# Fitting a minibinder to a DUF952 domain

This site on a DUF952 domain-containing protein from Alphaproteobacteria poses a problem of mixed chemistry. Nonpolar side chains project from helices, while the loops around them carry both acidic and basic groups. A binder has to cover the greasy surface without stranding a charge away from water or setting like charges against each other.

Target sequence: MTMIYKICPAQIWQQAETTGFFDGAGIDLADGYIHFSSADQVAETAHLHFAGQDDLVLVEVDAVAINIVWEESRGGQLFPHLFDRLPLSAVVSVWPLGLTTDGTHQLPPHLLTV

Starting minibinder, 76 residues: MEVELREEKGRVIISIKRGDIETDVVFYGPNEDGYYAVFWFKKKNGILIDEMLPEYFDDEEEAKKRFEELLEELLR

Structure prediction before any mutation:
């Protein structure tokens, strides 16, 4: 079982919960595919792209349940992409991604790098 | 300043390039559930540096009006 992750504004995720599908947020909609992070990429994603933002959720997805394509992105590293809507049946967990007083996010312990 | 319009299935994107900053203003929709999204994002040398929280609409004309407002502000 390979877990992949999406950081998403809570209000956008709420819309997905009413329809049963997540179509992506922001740049996903412009690019035409949903950008995910692997477990070891989540912290950097939160830092680079979501620093200081509140009202976020962290969505954990079973990559085996959907047709993930791993593609090279900035820096030559492979990132998981979905060229389709994300059915909520593939979602394993959703956590509030809390913002600390110093402006960083509280990631679940299993996603922290040593 | 360079401005480019791109239409792809389900989206209209206007790219505004000022130096090494590209601002893309996006009109997305309708999706399969009949809604639209309007937003912008900015890249510097291909790297995402800023974005707006997308605004959602169930009415195409309201979405177009908002798209035009964002574009007007960003071209200023």
């Amino acid at each position: 079982m390979t877990m992949i992750y999406k950081i998403c504004p809570a209000q956008i995720w709420q819309q997905a919960e009413t329809t049963g599908f997540f179509d992506g947020a922001g740049i996903d909609l412009a690019d035409g595919y949903i950008h995910f992070s692997s477990a070891d990429q989540v912290a950097e994603t939160a830092h680079l792209h979501f620093a200081g933002q509140d009202d976020l959720v962290l969505v954990e997805v079973d990559a085996v349940a959907i047709n993930i394509v791993w593609e090279e992105s900035r820096g030559g590293q492979l990132f998981p992409h979905l060229f389709d809507r994300l059915p909520l049946s593939a979602v394993v967990s959703v956590w509030p991604l809390g913002l600390t007083t110093d402006g960083t996010h509280q990631l679940p312990p299993h996603l922290l790098t040593v | 300043m360079e401005v480019e319009l791109r239409e792809e299935k389900g989206r209209v994107i206007i790219s505004i390039k000022r130096g090494d900053i590209e601002t893309d203003v996006v009109f997305y929709g309708p999706n399969e559930d009949g809604y639209y999204a309007v937003f912008w994002f900015k890249k510097k040398n291909g790297i995402l540096i800023d974005e707006m929280l997308p605004e959602y609409f169930d009415d195409e004309e309201e979405a177009k009006k908002r798209f035009e407002e964002l574009l007007e502000e960003l071209l200023r």

Every statement about binding here rests on a computed assessment of predicted structures, and nothing is measured.

In the starting model, the binder presents several strands and their connecting loops. Its Y28, F39 and F41 cover the target stretch from G26 to A30, its P54 and Y56 meet target I12, and its loop from N31 to D33 faces target T19, D23 and R85. Each variant is made from, and compared with, the best design so far, called the template.

## 1. L48D

With L48D, predicted affinity is about unchanged. The leucine, on strand 5, rests against target H49, whereas the aspartate only grazes target I27. Binder I47 also leaves target R74, while binder R11 gains a hydrogen bond to the backbone of target D31. These changes may offset one another, and the starting design remains the template.

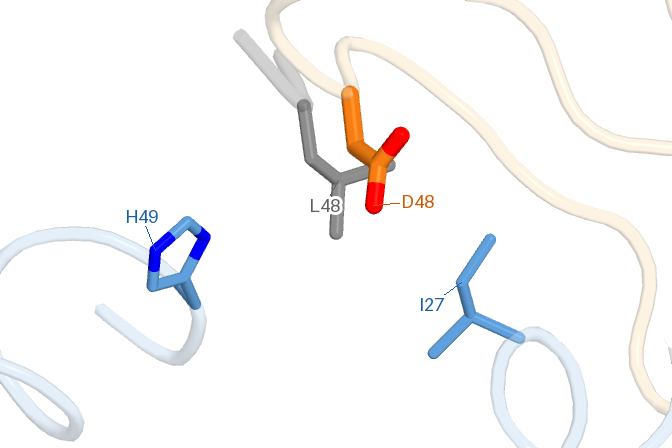
L48D beside target I27 and H49, with the old side chain in gray, the new one in orange and target residues in blue. Each close-up shows one of several predicted models, with close polar atoms joined by dashes; the text follows the consensus of the predictions, so the two can differ.

## 2. A37L

Predicted affinity falls with A37L. The alanine, on strand 4, just reaches target L29, and with leucine the binder cannot be placed reliably. There may be too little room for a larger, branched side chain, so the template's alanine could simply be the better fit.

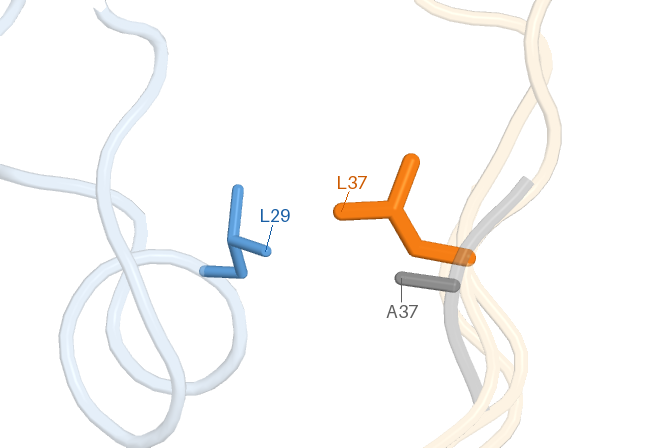
A37L near target L29.

## 3. D33A

D33A brings a large rise in predicted affinity. The loop aspartate contacts target T19 and forms a salt bridge with target R85, but also sits close to the negative charge of target D23. Alanine lies against target Q15 instead. Binder E32 gains contact with target T19 while losing its packing against target R85, although their salt bridge remains. Binder Y35 now reaches target I12, and binder F39 reaches target I27.

Removing the carboxylate probably relieves repulsion and lets the binder settle differently, which would outweigh the salt bridge given up. This variant becomes the template.

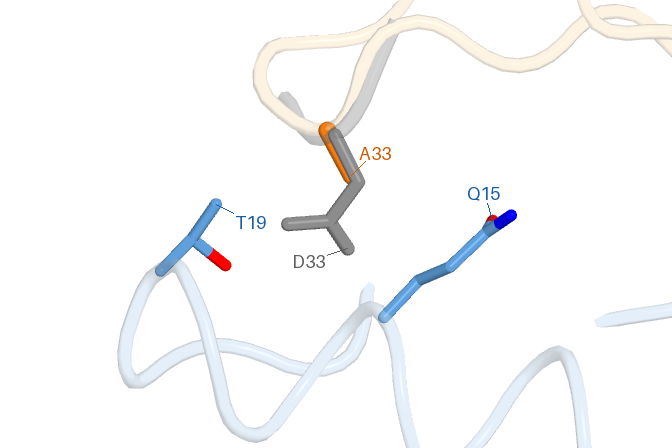
D33A with target Q15 and T19, the old binder superimposed on the new pose.

## 4. P54L

After P54L, predicted affinity falls sharply. In the template, this loop proline sits against target G26, and the leucine variant has no dependable binding arrangement. Glycine allows a close approach to the backbone, which may suit a compact ring, and proline may also hold the loop in shape. P54 stays.

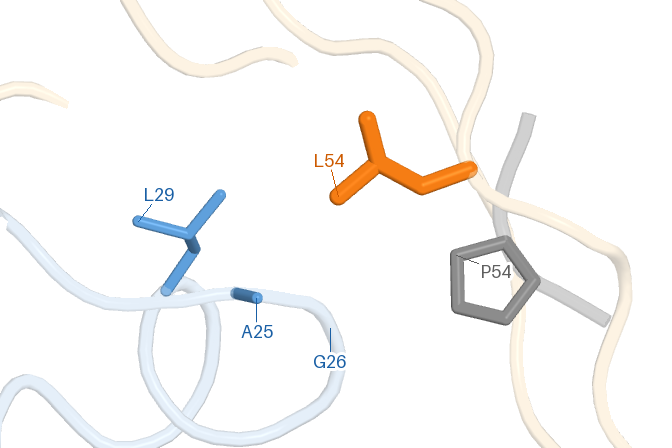
P54L alongside target A25, G26 and L29.

## 5. Y28E + Y35N + Y56D

Y28E + Y35N + Y56D causes a large fall in predicted affinity. In the template, Y28 on strand 3 covers target L29. Loop residue Y35 contacts target I12 and Q15 and hydrogen-bonds to the backbone of target G24. Y56, on strand 6, also meets target I12 and bonds to the backbone of target G26.

The variant's placement is uncertain, and it is dropped. Exchanging rings for smaller polar groups plausibly strips away nonpolar cover, but the individual effects cannot be separated.

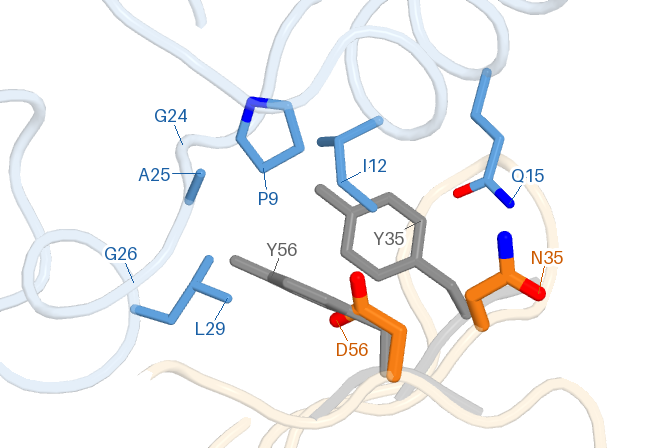
Y56D and Y35N around target I12, Q15, G24 and G26, with the variant overlaid on the template's pose.

## 6. F39W

Predicted affinity drops steeply with F39W. From strand 4, the phenylalanine fits against target G26, I27, L29 and A30, while tryptophan yields no trustworthy complex. Being aromatic is evidently not enough, and the larger indole may not fit this space. The template keeps F39.

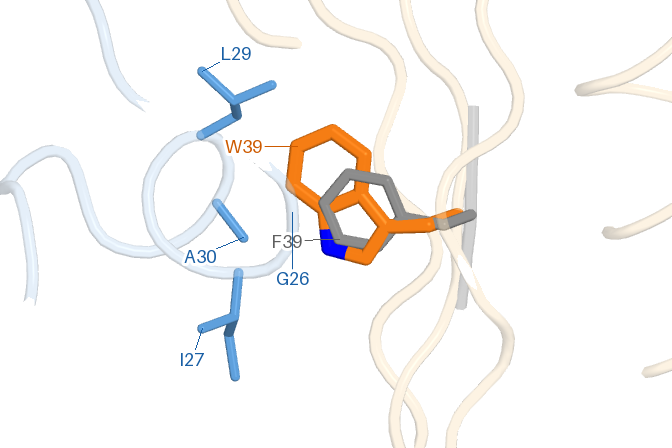
F39W at target G26, I27, L29 and A30, with the variant overlaid on the template's pose.

## 7. D20N + E51F

For D20N + E51F, predicted affinity falls a long way. Binder D20 lies in a loop with no persistent target contact, whereas E51, on strand 5, hydrogen-bonds to target H49. Phenylalanine cannot make that bond, which makes it the likelier cause, but the variant's pose is unresolved and D20N could contribute. Neither replacement is kept.

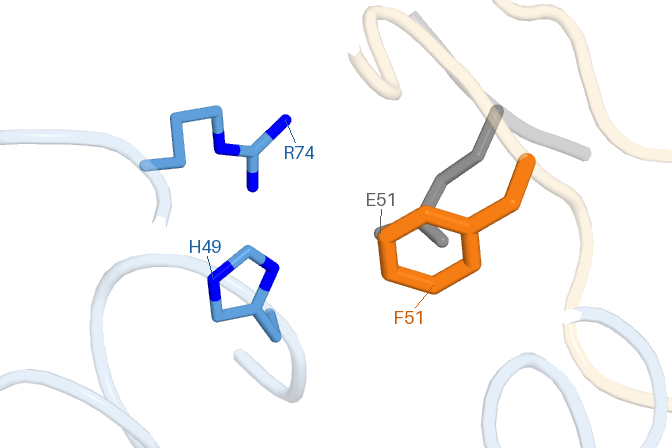
E51F near target H49 and R74.

## 8. Y28M + E32D

Y28M + E32D lowers predicted affinity greatly. In the template, Y28 lies on target L29, and E32 touches target T19 while pairing with target R85. Methionine lacks the flat ring, and aspartate keeps the charge but shortens its reach. Either could matter, and no reliable pose emerges to distinguish them. The template is unchanged.

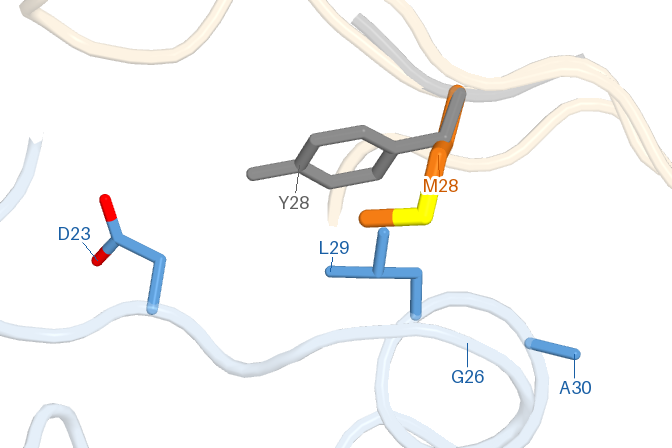
Y28M with target D23, G26, L29 and A30, the variant superimposed on the template's pose.

## 9. R11L + F41Y + I47M

Predicted affinity rises with R11L + F41Y + I47M. On strand 2, binder R11 hydrogen-bonds to the backbone of target L29 and A30, which leucine merely brushes. Y41, on strand 4, preserves the phenylalanine's contacts with target I27 and A30, and M47, on strand 5, stays against target R74. Binder F39 loses touch with target L29.

These contacts do not explain the gain, and no single replacement can be credited. All three pass into the new template.

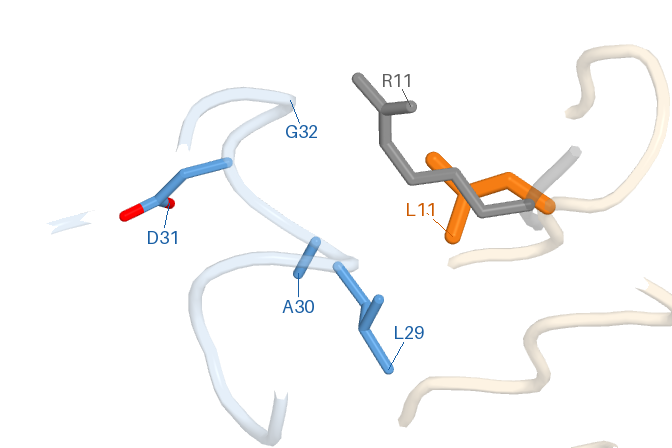
R11L beside target L29, A30, D31 and G32.

## 10. F39L + M47V + Y56F

A large fall in predicted affinity follows F39L + M47V + Y56F. Leucine removes the ring that covers target G26, I27 and A30, and valine shortens the side chain facing target R74. Phenylalanine lacks the hydroxyl that presumably bonds Y56 to the backbone of target G26. With the complex poorly defined, any of these losses could be responsible, and the variant is set aside.

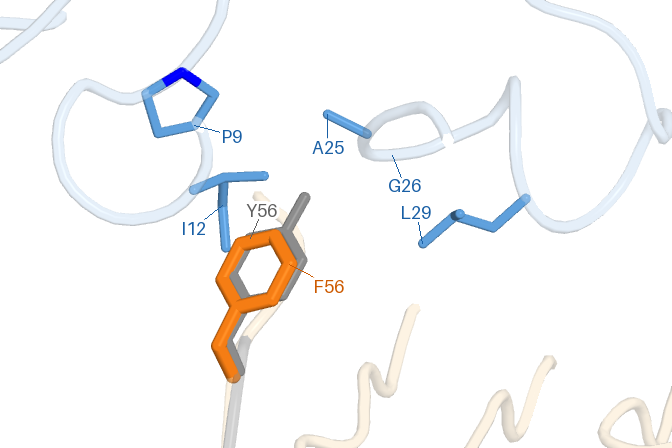
Y56F near target P9, I12 and G26, with the variant overlaid on the template's pose.

## 11. R6N + A33P + Y41L

With R6N + A33P + Y41L, predicted affinity falls. On strand 1, asparagine loses the arginine's faint contact with target A30. Proline keeps target Q15 and adds target T19, while L41 holds target I27 but no longer reaches A30.

Elsewhere, hydrogen bonds from binder N31 to target D23 and from binder Y35 to target G24 disappear, and binder F39 leaves target I27. A stiffer loop or the missing ring at position 41 might account for this. The template stands.

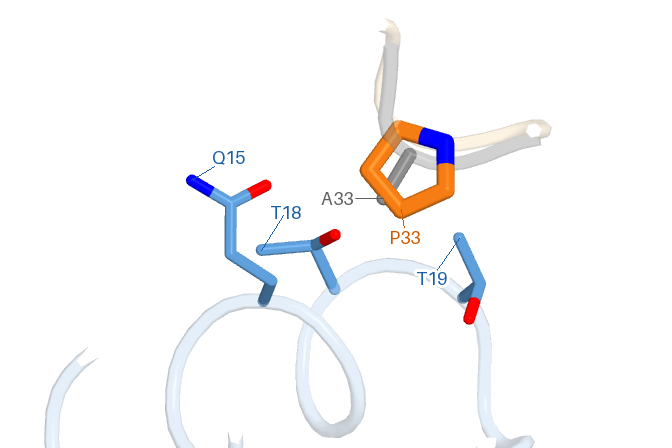
A33P with target Q15, T18 and T19.

## 12. R6I

R6I leaves predicted affinity essentially level. The arginine only skims target A30, and isoleucine makes no consistent contact, as would suit a position on the rim of the interface. The replacement is not carried forward.

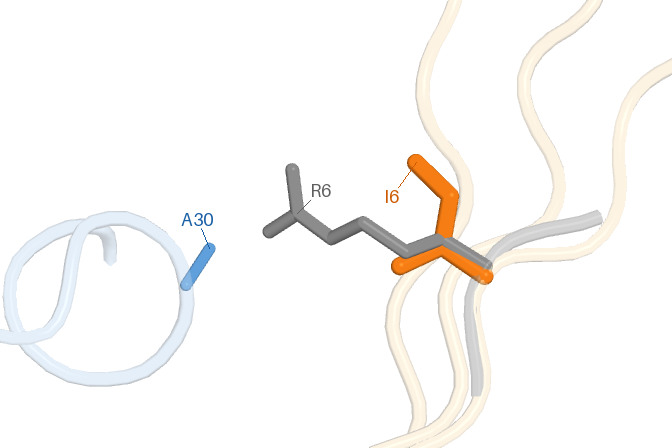
R6I near target A30.

## 13. Y28S + E51I

Predicted affinity falls heavily with Y28S + E51I. Serine still touches target L29, while isoleucine exchanges the glutamate's hydrogen bond to target H49 for contact with target I27. The binder shifts, separating its V26 from target A30 and its Y35 from target I12, and breaking the bond between its N31 and target D23. The new nonpolar contact apparently cannot repay these losses, and the pair is dropped.

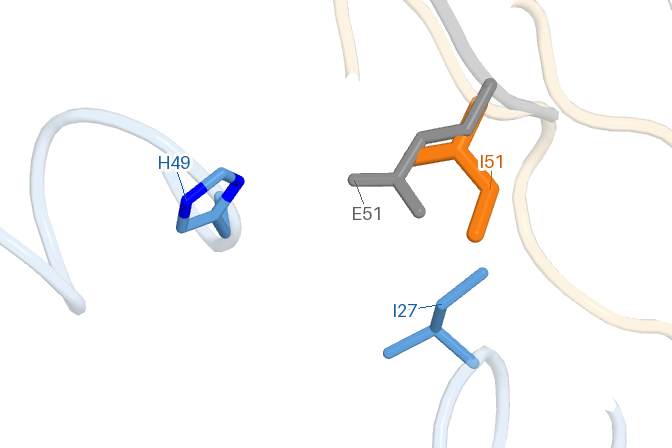
E51I with target I27 and H49.

## 14. Y28L

On its own, Y28L produces a steep fall in predicted affinity. Tyrosine lies against target L29, and leucine leaves the binder without a convincing placement. Nonpolar character alone therefore seems insufficient, and the ring's shape or its hydroxyl may be needed. Y28 is retained.

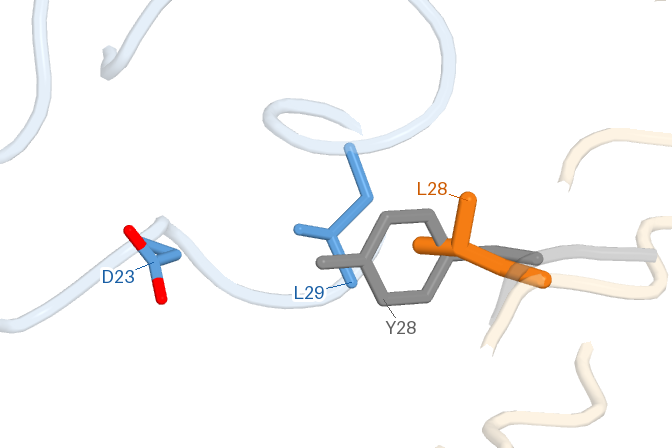
Y28L beside target D23 and L29.

## 15. V25L + L53I

V25L + L53I raises predicted affinity. Position 25, on strand 3, has no lasting target contact with either side chain, and loop position 53 meets target Q53 both before and after. The contacts offer no explanation, though a change in the binder's internal packing is possible. The variant becomes the template.

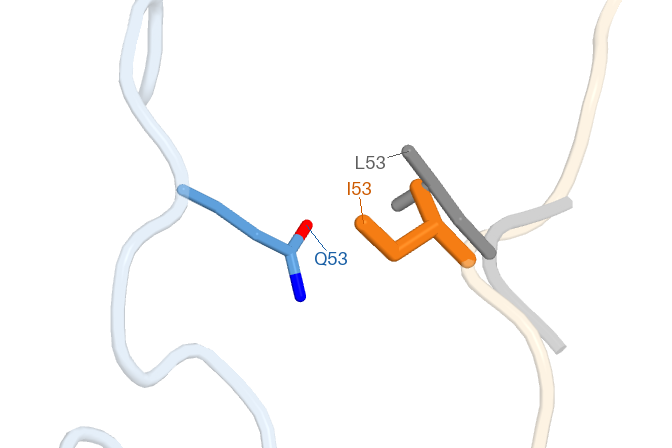
L53I next to target Q53.

## 16. A33G + P54A

Predicted affinity is far lower with A33G + P54A. In the template, A33 touches target Q15 and P54 touches target G26, but the variant's contacts cannot be assigned with confidence. Both replacements trim a side chain and free the backbone, so looser loops are a reasonable guess. Neither is adopted.

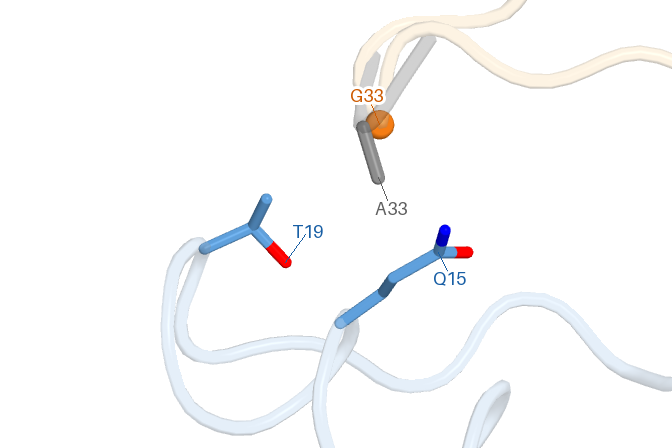
A33G near target Q15 and T19.

## 17. E32I

E32I sends predicted affinity sharply down. Glutamate lies against target T19 and forms a salt bridge with target R85, whereas isoleucine makes only glancing contact with that arginine. Binder N31 also loses its bond to target D23, and binder A33 leaves target Q15. This suggests that E32 helps anchor the whole loop, and it stays in the template.

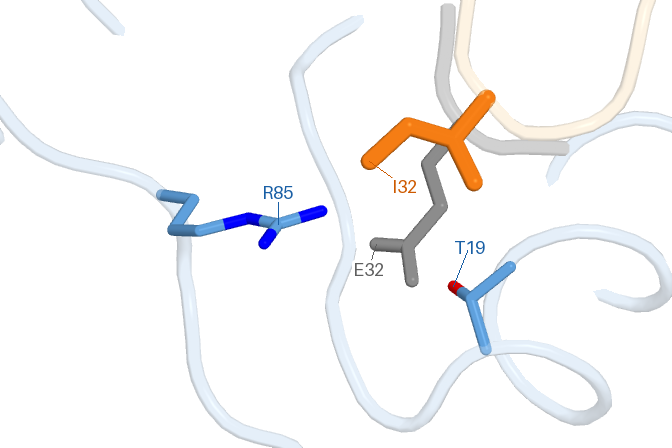
E32I with target T19 and R85.

## 18. E32K + A33I + Y56W

With E32K + A33I + Y56W, the fall in predicted affinity is large. No reliable complex is obtained, so any explanation rests on the template. Lysine would face the positive charge of target R85, isoleucine adds bulk by target Q15, and tryptophan changes the ring that meets target I12 and removes the hydroxyl near target G26. Each is a possible liability, and none is kept.

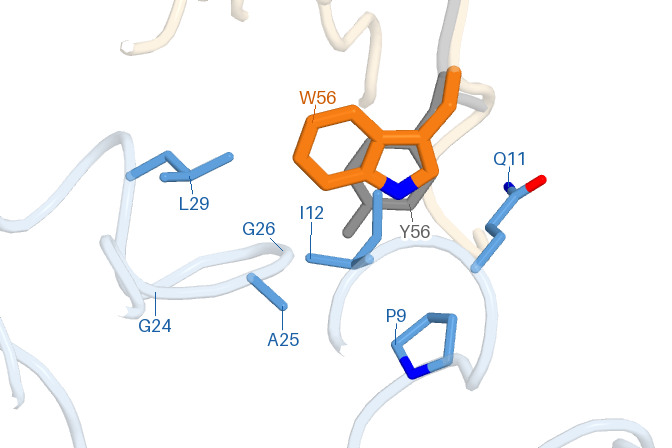
Y56W among target P9, Q11, I12 and G26, with the variant overlaid on the template's pose.

## 19. Y28P + E32S

Predicted affinity falls greatly with Y28P + E32S. Proline still contacts target L29. Serine keeps target T19 and hydrogen-bonds to target D23 and R85, but the salt bridge is gone. Binder N31 moves its hydrogen bond from target D23 to Q15 while resting against D23, binder F39 regains target L29, and binder Y35 loses target I12.

Neutral hydrogen bonds may be a poor substitute for the charge pair, and proline may distort strand 3. The template is retained.

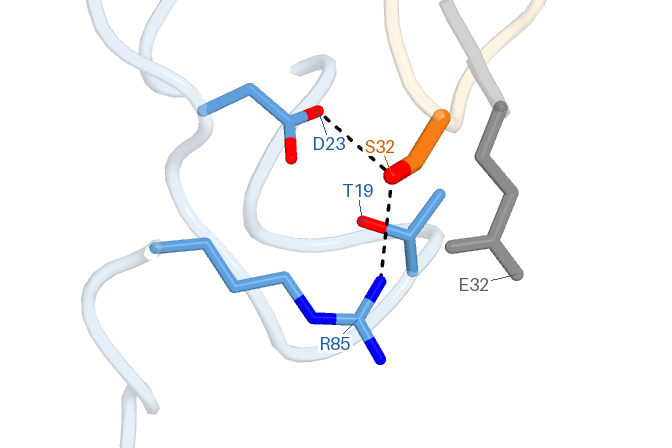
E32S with target T19, D23 and R85.

## What the target favors

The best design is variant 15, which carries R11L + V25L + D33A + F41Y + I47M + L53I. Its predicted affinity is far above that of the start, and its interface is modelled with confidence.

Final sequence: MEVELREEKGLVIISIKRGDIETDLVFYGPNEAGYYAVFWYKKKNGMLIDEMIPEYFDDEEEAKKRFEELLEELLR

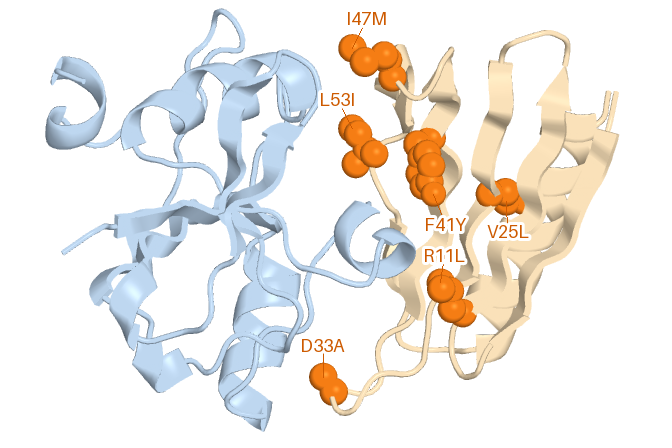
The final complex, with the target in pale blue, the binder in pale orange and side chains that differ from the start as orange spheres.

The predictions favor an aromatic face over the target's nonpolar patches. Binder Y28 covers target L29, F39 and Y41 share target I27 and A30, and Y35 and Y56 meet target I12. Shape appears to matter, since leucine at 28 and tryptophan at 39 each greatly reduce predicted affinity. The evidence for positions 35, 41 and 56 is less direct, as they change only in combinations. Target G26 is served by binder P54, where leucine fares badly, and by a hydrogen bond from Y56 to its backbone.

At the charged edge, the models favor glutamate at binder position 32 to pair with target R85, with N31 bonding to target D23 and a small, uncharged alanine at 33. That alanine is the only gain traced to a single replacement. Binder E51 supplies a polar partner for target H49, while V26, M47 and I53 rest against target A30, R74 and Q53, respectively.

The predictions argue against an acid at binder position 33, extra bulk at 37 or 39, and giving up the tyrosine at 28, the glutamate at 32 or the proline at 54.